Designing a nanobody against a Granulicella transcriptional regulator

Target, a winged helix-turn-helix transcriptional regulator from Granulicella: MAKSKKNRIDWAEANAACEALTEQQDSLTRDIVTRLAEKWTLWALAELAEAEGPLRFSRLMERVEGVSQKSLTKVLRQLERDGLVTRTVFAEVPPRVEYAITDLALEMLELVHPLWRWTTINIAKFEAAHAGYDRGHGR

Starting nanobody, numbered sequentially along the chain: QVQLVESGGGLVQAGDSLRLSCAASGRTFGILIMGWFRQAPGKERERVASITSSGGSTDYADSVKGRFTISRDNAKRTLYLQMNTLKPEDTAVYYCAAAKLFSPDYWGQGTQVTVSS

Backbone model:
């Protein structure tokens, strides 16, 4: 393992994957990755992943502390459109609506976890950078 | 909160096989990765093998490739490590671990594996 490229991006493989995309596919890829980084998206996905089953909107909103109804509605609509969440309407009076994470979304979360772990391991470096910046920029 | 309990350790001869089990209980939904680690006396804990929740990716330490196989049974919430062709160098306490997003890792109490020559 001493000369492994394990900690580096395989530039040839990464470039080949990108070059195979149409312009529309490339745009969608960027959009999906960008949406995943938005303020509430990962938290909503993580809460749906941790739930024992589907959640109603109000239960999910309780778990994503501080999110507004408007923001969560937007997040869930986008996640449903991307195939990362399912929305199920049960024919009751009044109708019951539930949200559940998809297997595709679980795969994405598995890819995010190494980044989160790396960040936690390096947290002292980020704290030092903040302190250095704050001393230089007035507080 | 996740509880992990390992079993299946013991004393065996070099060349023997053992199968370790790790039973997961509690809030096990949302576990993304599970793995086996080991710690020999006087050494640092090292990763032996890991498997994603989707089952699509496994990874092994070089020292165990071809001899050990990690697998999981999601219905039983159980992680396995099949250890074949055991060597005295495999002697260690073996730990089960599980990872969730935005959470510290969960660890079992460990099970002793001793391989005599």
């Amino acid at each position: 393992m001493a000369k492994s490229k394990k900690n580096r991006i395989d530039w040839a493989e990464a470039n080949a994957a990108c070059e195979a995309l149409t312009e529309q596919q490339d745009s969608l890829t960027r959009d999906i990755v960008t949406r995943l980084a938005e303020k509430w998206t990962l938290w909503a996905l993580a809460e749906l992943a941790e739930a024992e089953g589907p959640l109603r909107f109000s239960r999910l909103m309780e778990r994503v502390e501080g999110v507004s109804q408007k923001s969560l509605t937007k997040v869930l609509r986008q996640l449903e459109r991307d195939g990362l969440v399912t929305r199920t309407v049960f024919a009751e009076v009044p109708p019951r609506v539930e949200y559940a994470i998809t297997d595709l979304a679980l795969e994405m979360l598995e890819l995010v976890h190494p980044l989160w772990r790396w960040t936690t391991i390096n947290i002292a470096k980020f704290e030092a950078a903040h302190a250095g910046y704050d001393r230089g920029h007035g507080r | 909160q996740v509880q992990l309990v390992e079993s299946g350790g013991g004393l065996v001869q070099a060349g023997d096989s053992l199968r370790l089990s790790c039973a997961a209980s509690g809030r096990t939904f949302g576990i993304l990765i599970m793995g086996w680690f080991r710690q020999a006396p006087g050494k640092e804990r090292e990763r032996v093998a890991s498997i994603t929740s989707s089952g699509g990716s496994t990874d092994y330490a070089d020292s165990v490739k071809g001899r050990f196989t990690i697998s999981r049974d999601n219905a039983k919430r159980t992680l396995y490590l099949q250890m074949n062709t055991l060597k005295p160098e495999d002697t260690a306490v073996y730990y089960c671990a599980a990872a969730k997003l935005f959470s510290p890792d969960y660890w079992g109490q460990g099970t002793q594996v001793t391989v005599s020559s």

All structures here are computed, and every gain or loss of binding is a prediction, not a measurement.

Round 1. Problem: Is the variant with A to F at position 99, in CDR3, a poorer binder than the starting sequence? Solution: Yes, it is predicted to be poorer. The binder's A99 rests against H113 on a target helix, whereas the F99 variant cannot be placed reliably on the target. The contacts do not reveal why the larger side chain fares badly in this sequence. The starting design remains the parent sequence.

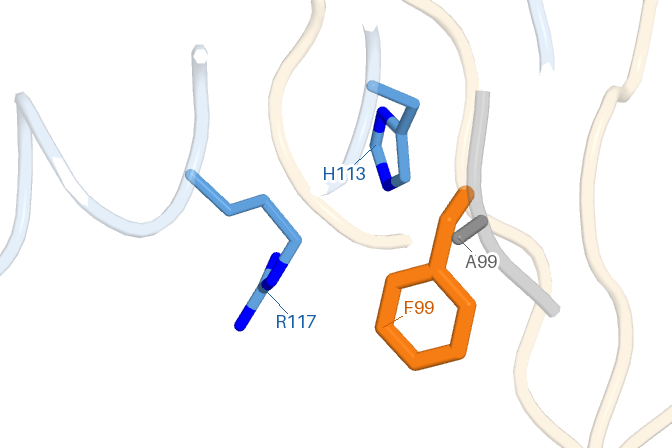
A to F at position 99 beside target H113 and R117, with the old side chain gray, the new one orange and target residues blue. Each close-up shows one of several predicted models, with close polar atoms joined by dashes; the text counts only contacts that most of the models share.

Round 2. Problem: Would F to H at position 102, in CDR3, likely compromise the nanobody's hold on the target? Solution: Yes, the hold is expected to loosen. F102 lies against the target's L42, A46 and W116, a hydrophobic patch, and with histidine no dependable binding arrangement emerges. A smaller, more polar ring probably suits this oily surface less well. F102 stays.

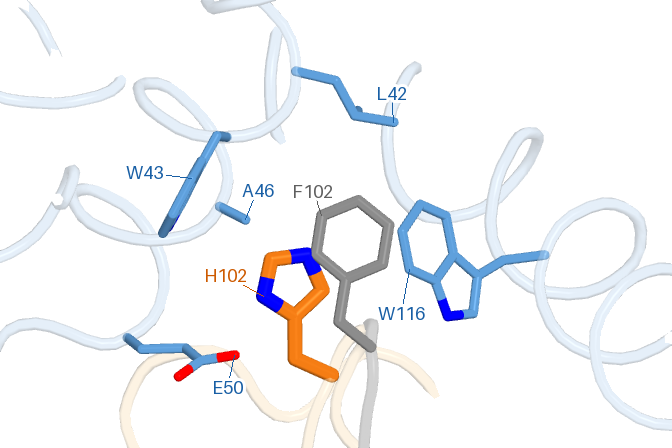
F to H at position 102, with target L42, W43, A46, E50 and W116.

Round 3. Problem: Does S to K at position 54, in CDR2, improve complementarity with the target? Solution: No, predicted binding worsens. S54 hydrogen bonds to the target's E110 through both backbone and side chain, while the lysine variant has no trustworthy modelled complex. A positive charge might seem a good match for glutamate, but a long, flexible lysine probably cannot replace a short, well-placed hydroxyl. The mutation is dropped.

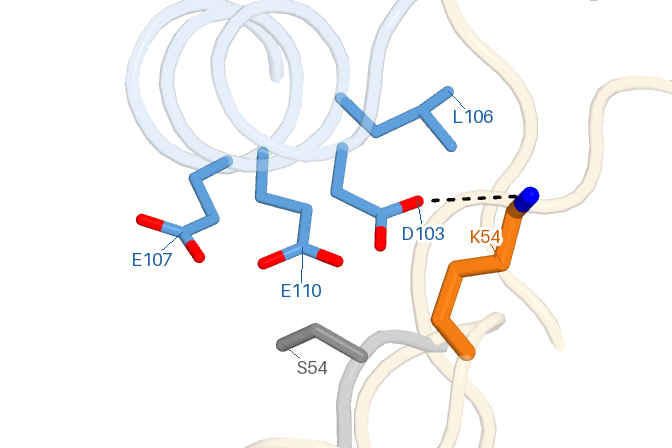
S to K at position 54, with target D103, L106, E107 and E110.

Round 4. Problem: Is the variant with F to K at position 29 and G to L at position 30, both in CDR1, a poorer binder than the parent sequence? Solution: Yes, it is computed to bind less well. F29 lies across the target's E50, A51 and E52, where a helix gives way to a loop, and G30 forms a backbone-to-backbone hydrogen bond with target A49. The variant's placement is uncertain. A side chain at 30 may obstruct that close approach, but the two mutations cannot be judged separately. Neither is kept.

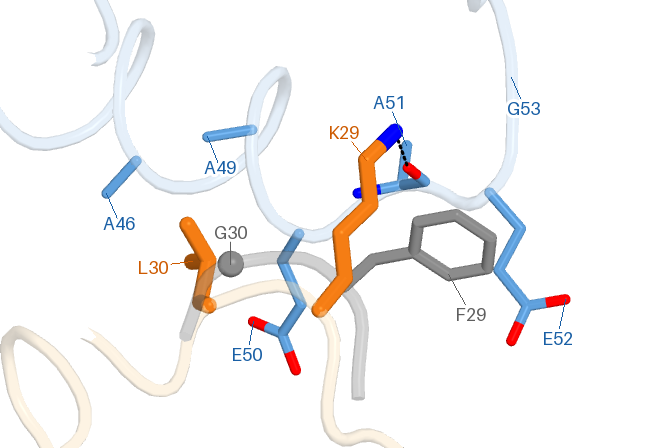
F to K at position 29 and G to L at position 30, with target A46, A49, E50, A51, E52 and G53.

Round 5. Problem: Would S to E at position 54 likely compromise the hold on the target? Solution: Yes, a weaker hold is predicted. The serine's hydrogen bonds to target E110 give way to a complex that cannot be modelled with confidence. Glutamate probably repels E110 and cannot donate a hydrogen bond as a hydroxyl does. Since lysine also loses, charge alone seems unlikely to be the explanation. The parent sequence keeps S54.

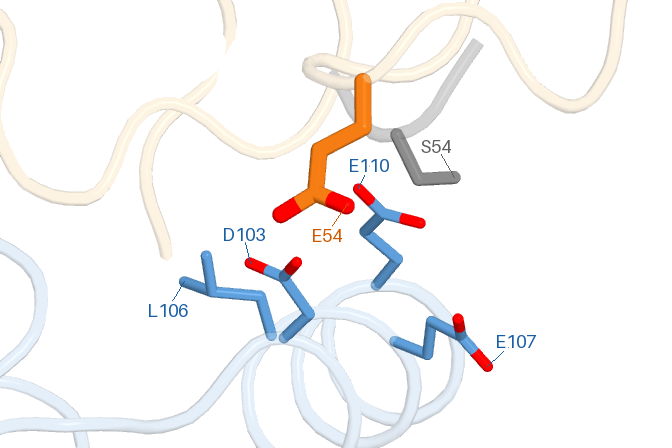
S to E at position 54, laid onto the earlier design's pose, with target D103, L106, E107 and E110.

Round 6. Problem: Does F to L at position 29, together with G to F at position 30, improve complementarity? Solution: No, modelled binding worsens. The parent sequence touches target E50 to E52 through F29 and bonds to the A49 backbone through G30, but the variant finds no convincing fit. Bulk in place of glycine is again a possible cause, though the change at 29 could also be responsible. Both mutations are discarded.

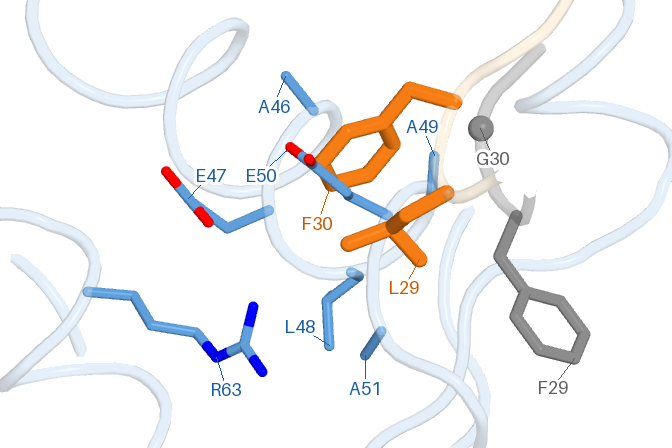
G to F at position 30 and F to L at position 29, laid onto the earlier design's pose, with target A46 through A51 and R63.

Round 7. Problem: Is the variant with only F to L at position 29 a poorer binder than the parent sequence? Solution: Yes, it is predicted to be poorer. Leucine is hydrophobic too, yet it yields no reliable counterpart to the phenylalanine's contact with target E50, A51 and E52. Hydrophobicity alone appears insufficient here, and round 6 cannot be blamed on position 30 alone. The parent sequence is unchanged.

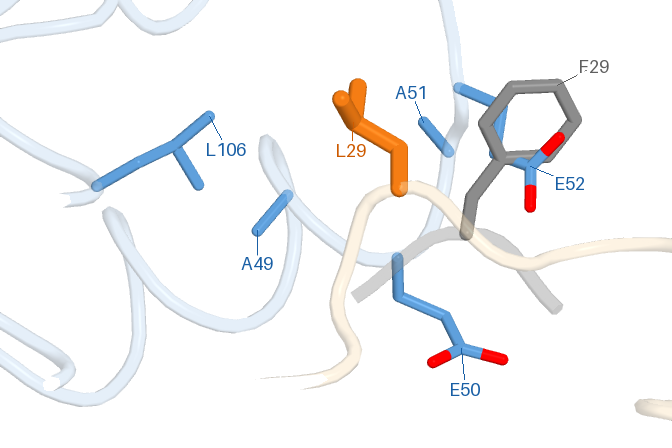
F to L at position 29, with target A49, E50, A51, E52 and L106.

Round 8. Problem: Would L to G at position 32, in CDR1, likely compromise the hold on the target? Solution: Yes, the computed hold weakens. L32 nestles against L109, E110 and H113 along a target helix, and with glycine the nanobody's position becomes uncertain. Removing the side chain probably leaves a gap and makes the loop more flexible. L32 is retained.

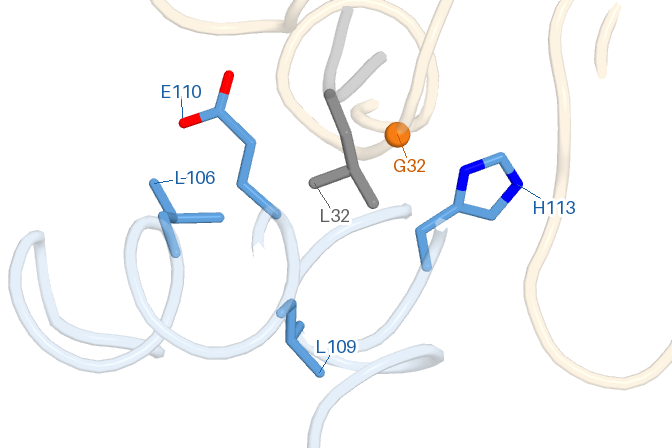
L to G at position 32, with target L106, L109, E110 and H113.

Round 9. Problem: Does F to S at position 29 improve complementarity? Solution: Yes, predicted binding improves. Serine keeps the contact with target E50, gives up the ring's packing against A51 and E52, and hydrogen bonds to the A51 backbone. This acidic helix end seems to suit a small polar residue better than phenylalanine or leucine. S29 joins the parent sequence.

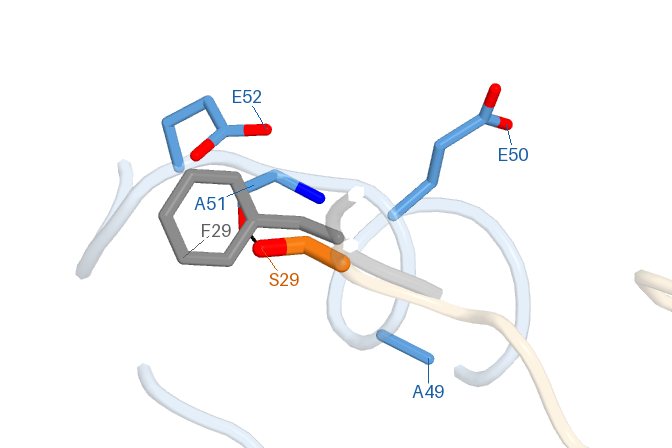
F to S at position 29, with target A49, E50, A51 and E52.

Round 10. Problem: Is the variant with K to H at position 100, in CDR3, a poorer binder than the parent sequence? Solution: Yes, it is predicted to be far poorer. K100 lies against target E50 and forms a salt bridge with it, whereas the histidine variant gives no credible complex. Histidine is shorter and mostly uncharged at neutral pH, so it probably cannot sustain that pairing. K100 stays.

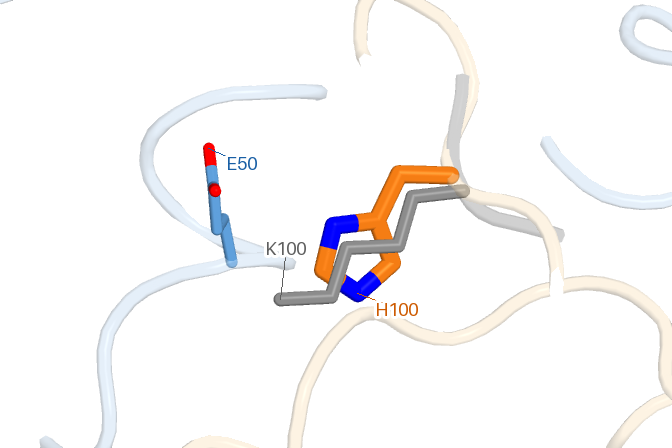
K to H at position 100, with target E50.

Round 11. Problem: Would L to S at position 32 likely compromise the hold on the target? Solution: Yes, the hold is expected to weaken greatly. Leucine's packing against target L109, E110 and H113 is replaced by an arrangement too uncertain to interpret. Like glycine, serine probably supplies too little nonpolar surface to fill this space. The mutation is not kept.

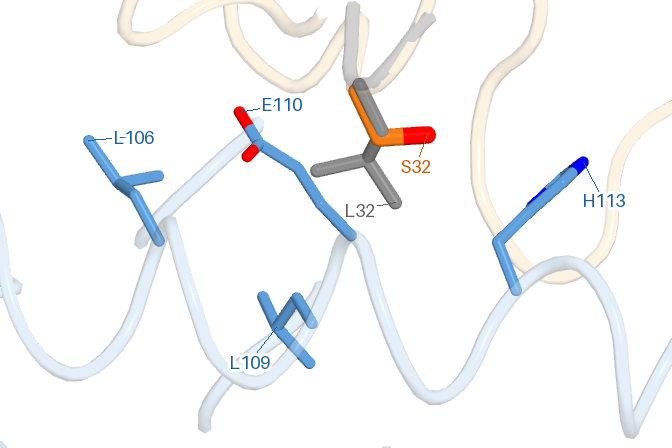
L to S at position 32, with target L106, L109, E110 and H113.

Round 12. Problem: Does G to S at position 55, in CDR2, together with A to F at position 99, improve complementarity? Solution: Yes, computed binding improves. G55 has no consistent target contact, but S55 hydrogen bonds to target E110 through backbone and side chain. The binder's S54 loses its side-chain bond to E110 and now touches target L106. F99 keeps the contact with target H113 and also reaches R117. Neither mutation can take sole credit, and F99's loss in round 1, where both S29 and S55 are absent, suggests that context matters. Both are carried forward.

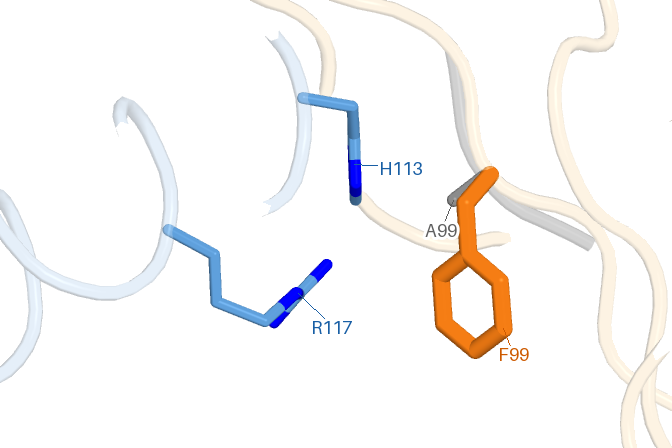
A to F at position 99, with target H113 and R117.

Round 13. Problem: Is the variant with T to I at position 52, in CDR2, a poorer binder than the parent sequence? Solution: Yes, modelled binding is much poorer. T52 sits against target E110, and the isoleucine variant cannot be positioned with any certainty. A larger, wholly nonpolar side chain may crowd the glutamate and disturb the hydrogen bonds that the binder's residues 53 to 55 make with it. T52 remains.

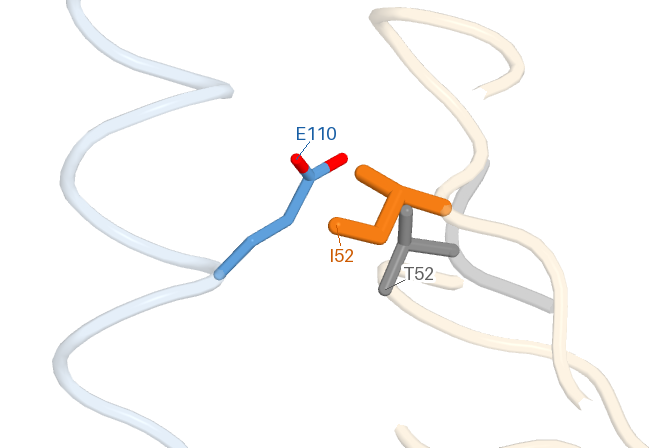
T to I at position 52, with target E110.

Round 14. Problem: Would S to F at position 29 likely compromise the hold on the target? Solution: Yes, a looser hold is predicted. The restored ring covers target E50, A51 and E52 again, but the hydrogen bond to the A51 backbone disappears. Elsewhere, the binder's S103 gains a hydrogen bond to target E50, and F99 loses touch with target R117. As in round 9, broader contact at 29 does not mean a better fit. S29 stays.

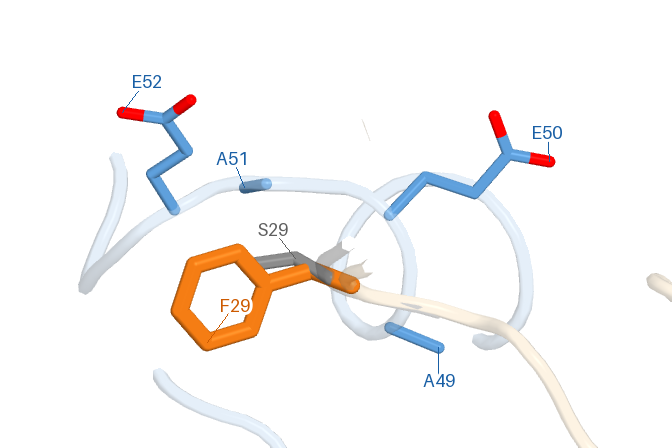
S to F at position 29, with target A49, E50, A51 and E52.

Round 15. Problem: Does L to F at position 32 improve complementarity? Solution: No, predicted binding worsens sharply. Where leucine fits against target L109, E110 and H113, phenylalanine gives no dependable model of the complex. With glycine and serine also losing, the site appears to need leucine's size and shape, and a rigid ring may be too bulky. The parent sequence keeps L32.

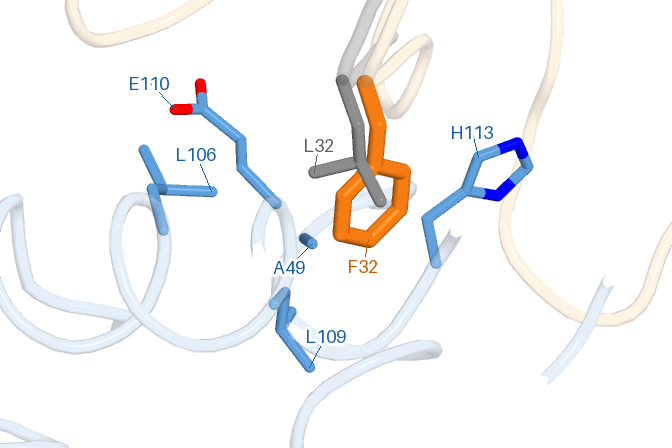
L to F at position 32, with target A49, L106, L109, E110 and H113.

Round 16. Problem: Is the variant with S to R at position 103, in CDR3, a poorer binder than the parent sequence? Solution: No, it is predicted to be a better binder. S103 only grazes target E50 and W116, whereas arginine forms salt bridges with E47 and E50. Its reach and positive charge probably suit this acidic helix face. The binder's L101 also gains contact with target A46, while S29 loses its hydrogen bond to the A51 backbone. R103 enters the parent sequence.

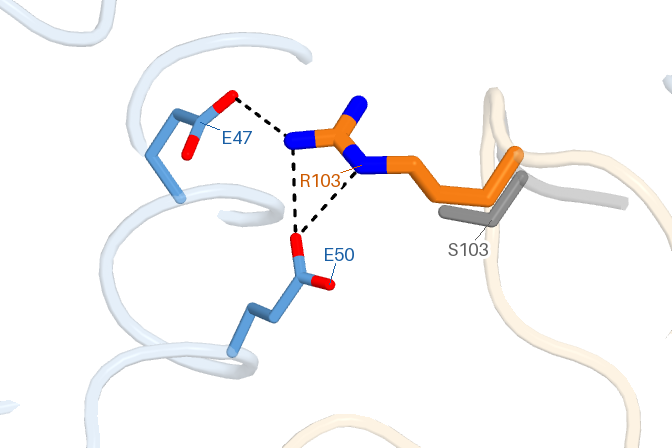
S to R at position 103, with target E47 and E50.

Round 17. Problem: Would L to S at position 101, in CDR3, likely compromise the hold on the target? Solution: Yes, the computed hold is far weaker. L101 fits among target A46, V112, H113 and W116, but serine merely brushes A46, L109 and H113. The binder's K100 also loses the hydrogen bond from its backbone to H113. Leucine probably anchors the loop by filling this largely hydrophobic site, and it is kept.

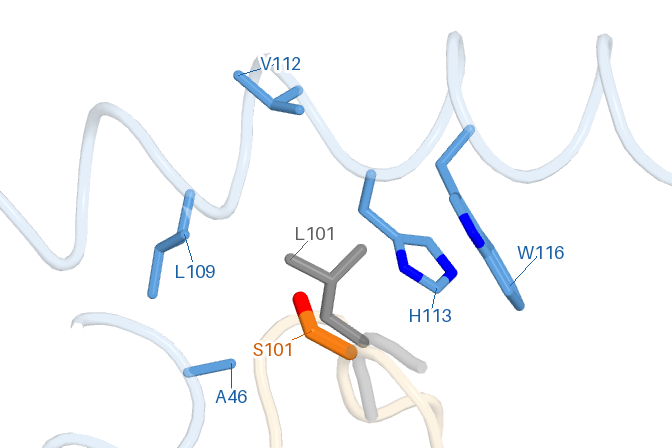
L to S at position 101, with target A46, L109, V112, H113 and W116.

Round 18. Problem: Does S to T at position 54 improve complementarity? Solution: Yes, predicted binding improves. S54 touches target L106 and bonds to E110 only through its backbone. Threonine keeps both interactions, adds contact with target D103 and E107, and restores a side-chain hydrogen bond to E110. Unlike lysine or glutamate, it preserves a short hydroxyl side chain, and its extra methyl group probably helps it pack. T54 is adopted.

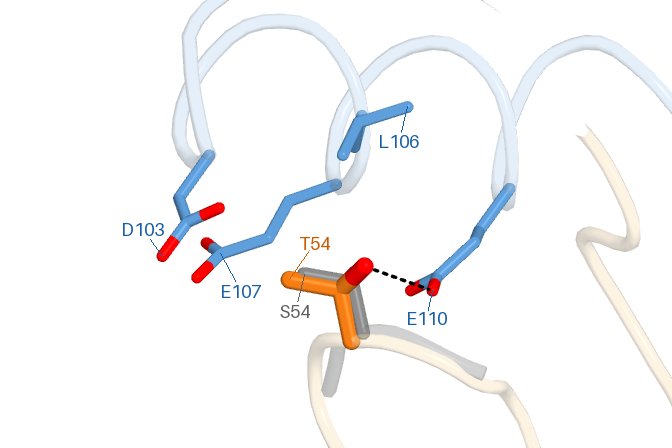
S to T at position 54, with target D103, L106, E107 and E110.

The best design overall carries S29, T54, S55, F99 and R103. It is predicted to bind far better than the starting nanobody, and its interface is modelled with confidence.

Final sequence: QVQLVESGGGLVQAGDSLRLSCAASGRTSGILIMGWFRQAPGKERERVASITSTSGSTDYADSVKGRFTISRDNAKRTLYLQMNTLKPEDTAVYYCAAFKLFRPDYWGQGTQVTVSS

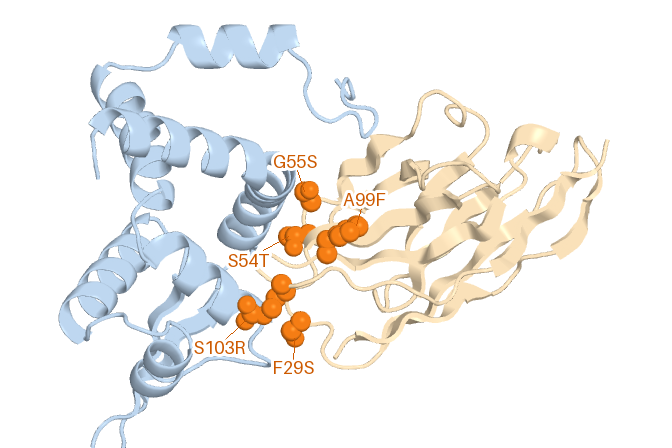
The whole final complex, with the target pale blue, the binder pale orange and the side chains that differ from the start as orange spheres.

For this target, the predictions favor a hydrophobic core with polar partners around it. The binder's L101 and F102 cover the patch formed by target L42, W43, A46, V112 and W116, while L32 fits against target L109 and E110. Beside them, the binder's I33 and F99 meet target H113, though F99 is favored only in a sequence that also has S29 and S55.

The target's acidic residues call for different partners. Its E47 and E50 favor long, positive side chains, supplied by K100 and R103, whereas its E110 favors the backbone and short hydroxyl side chains of CDR2, with threonine at 52 and 54 and serine at 53 and 55. In CDR1, small S29 suits the helix end, and G30 bonds to the target's A49 backbone. The binder's D105 pairs with target R117, although that position is never varied.

The predictions argue against serine at 101, histidine at 100 or 102, a much smaller or an aromatic residue at 32, isoleucine at 52, long charged side chains at 54, and large hydrophobic ones at 29. Bulk at 30 also looks risky, but it is only tried alongside another mutation.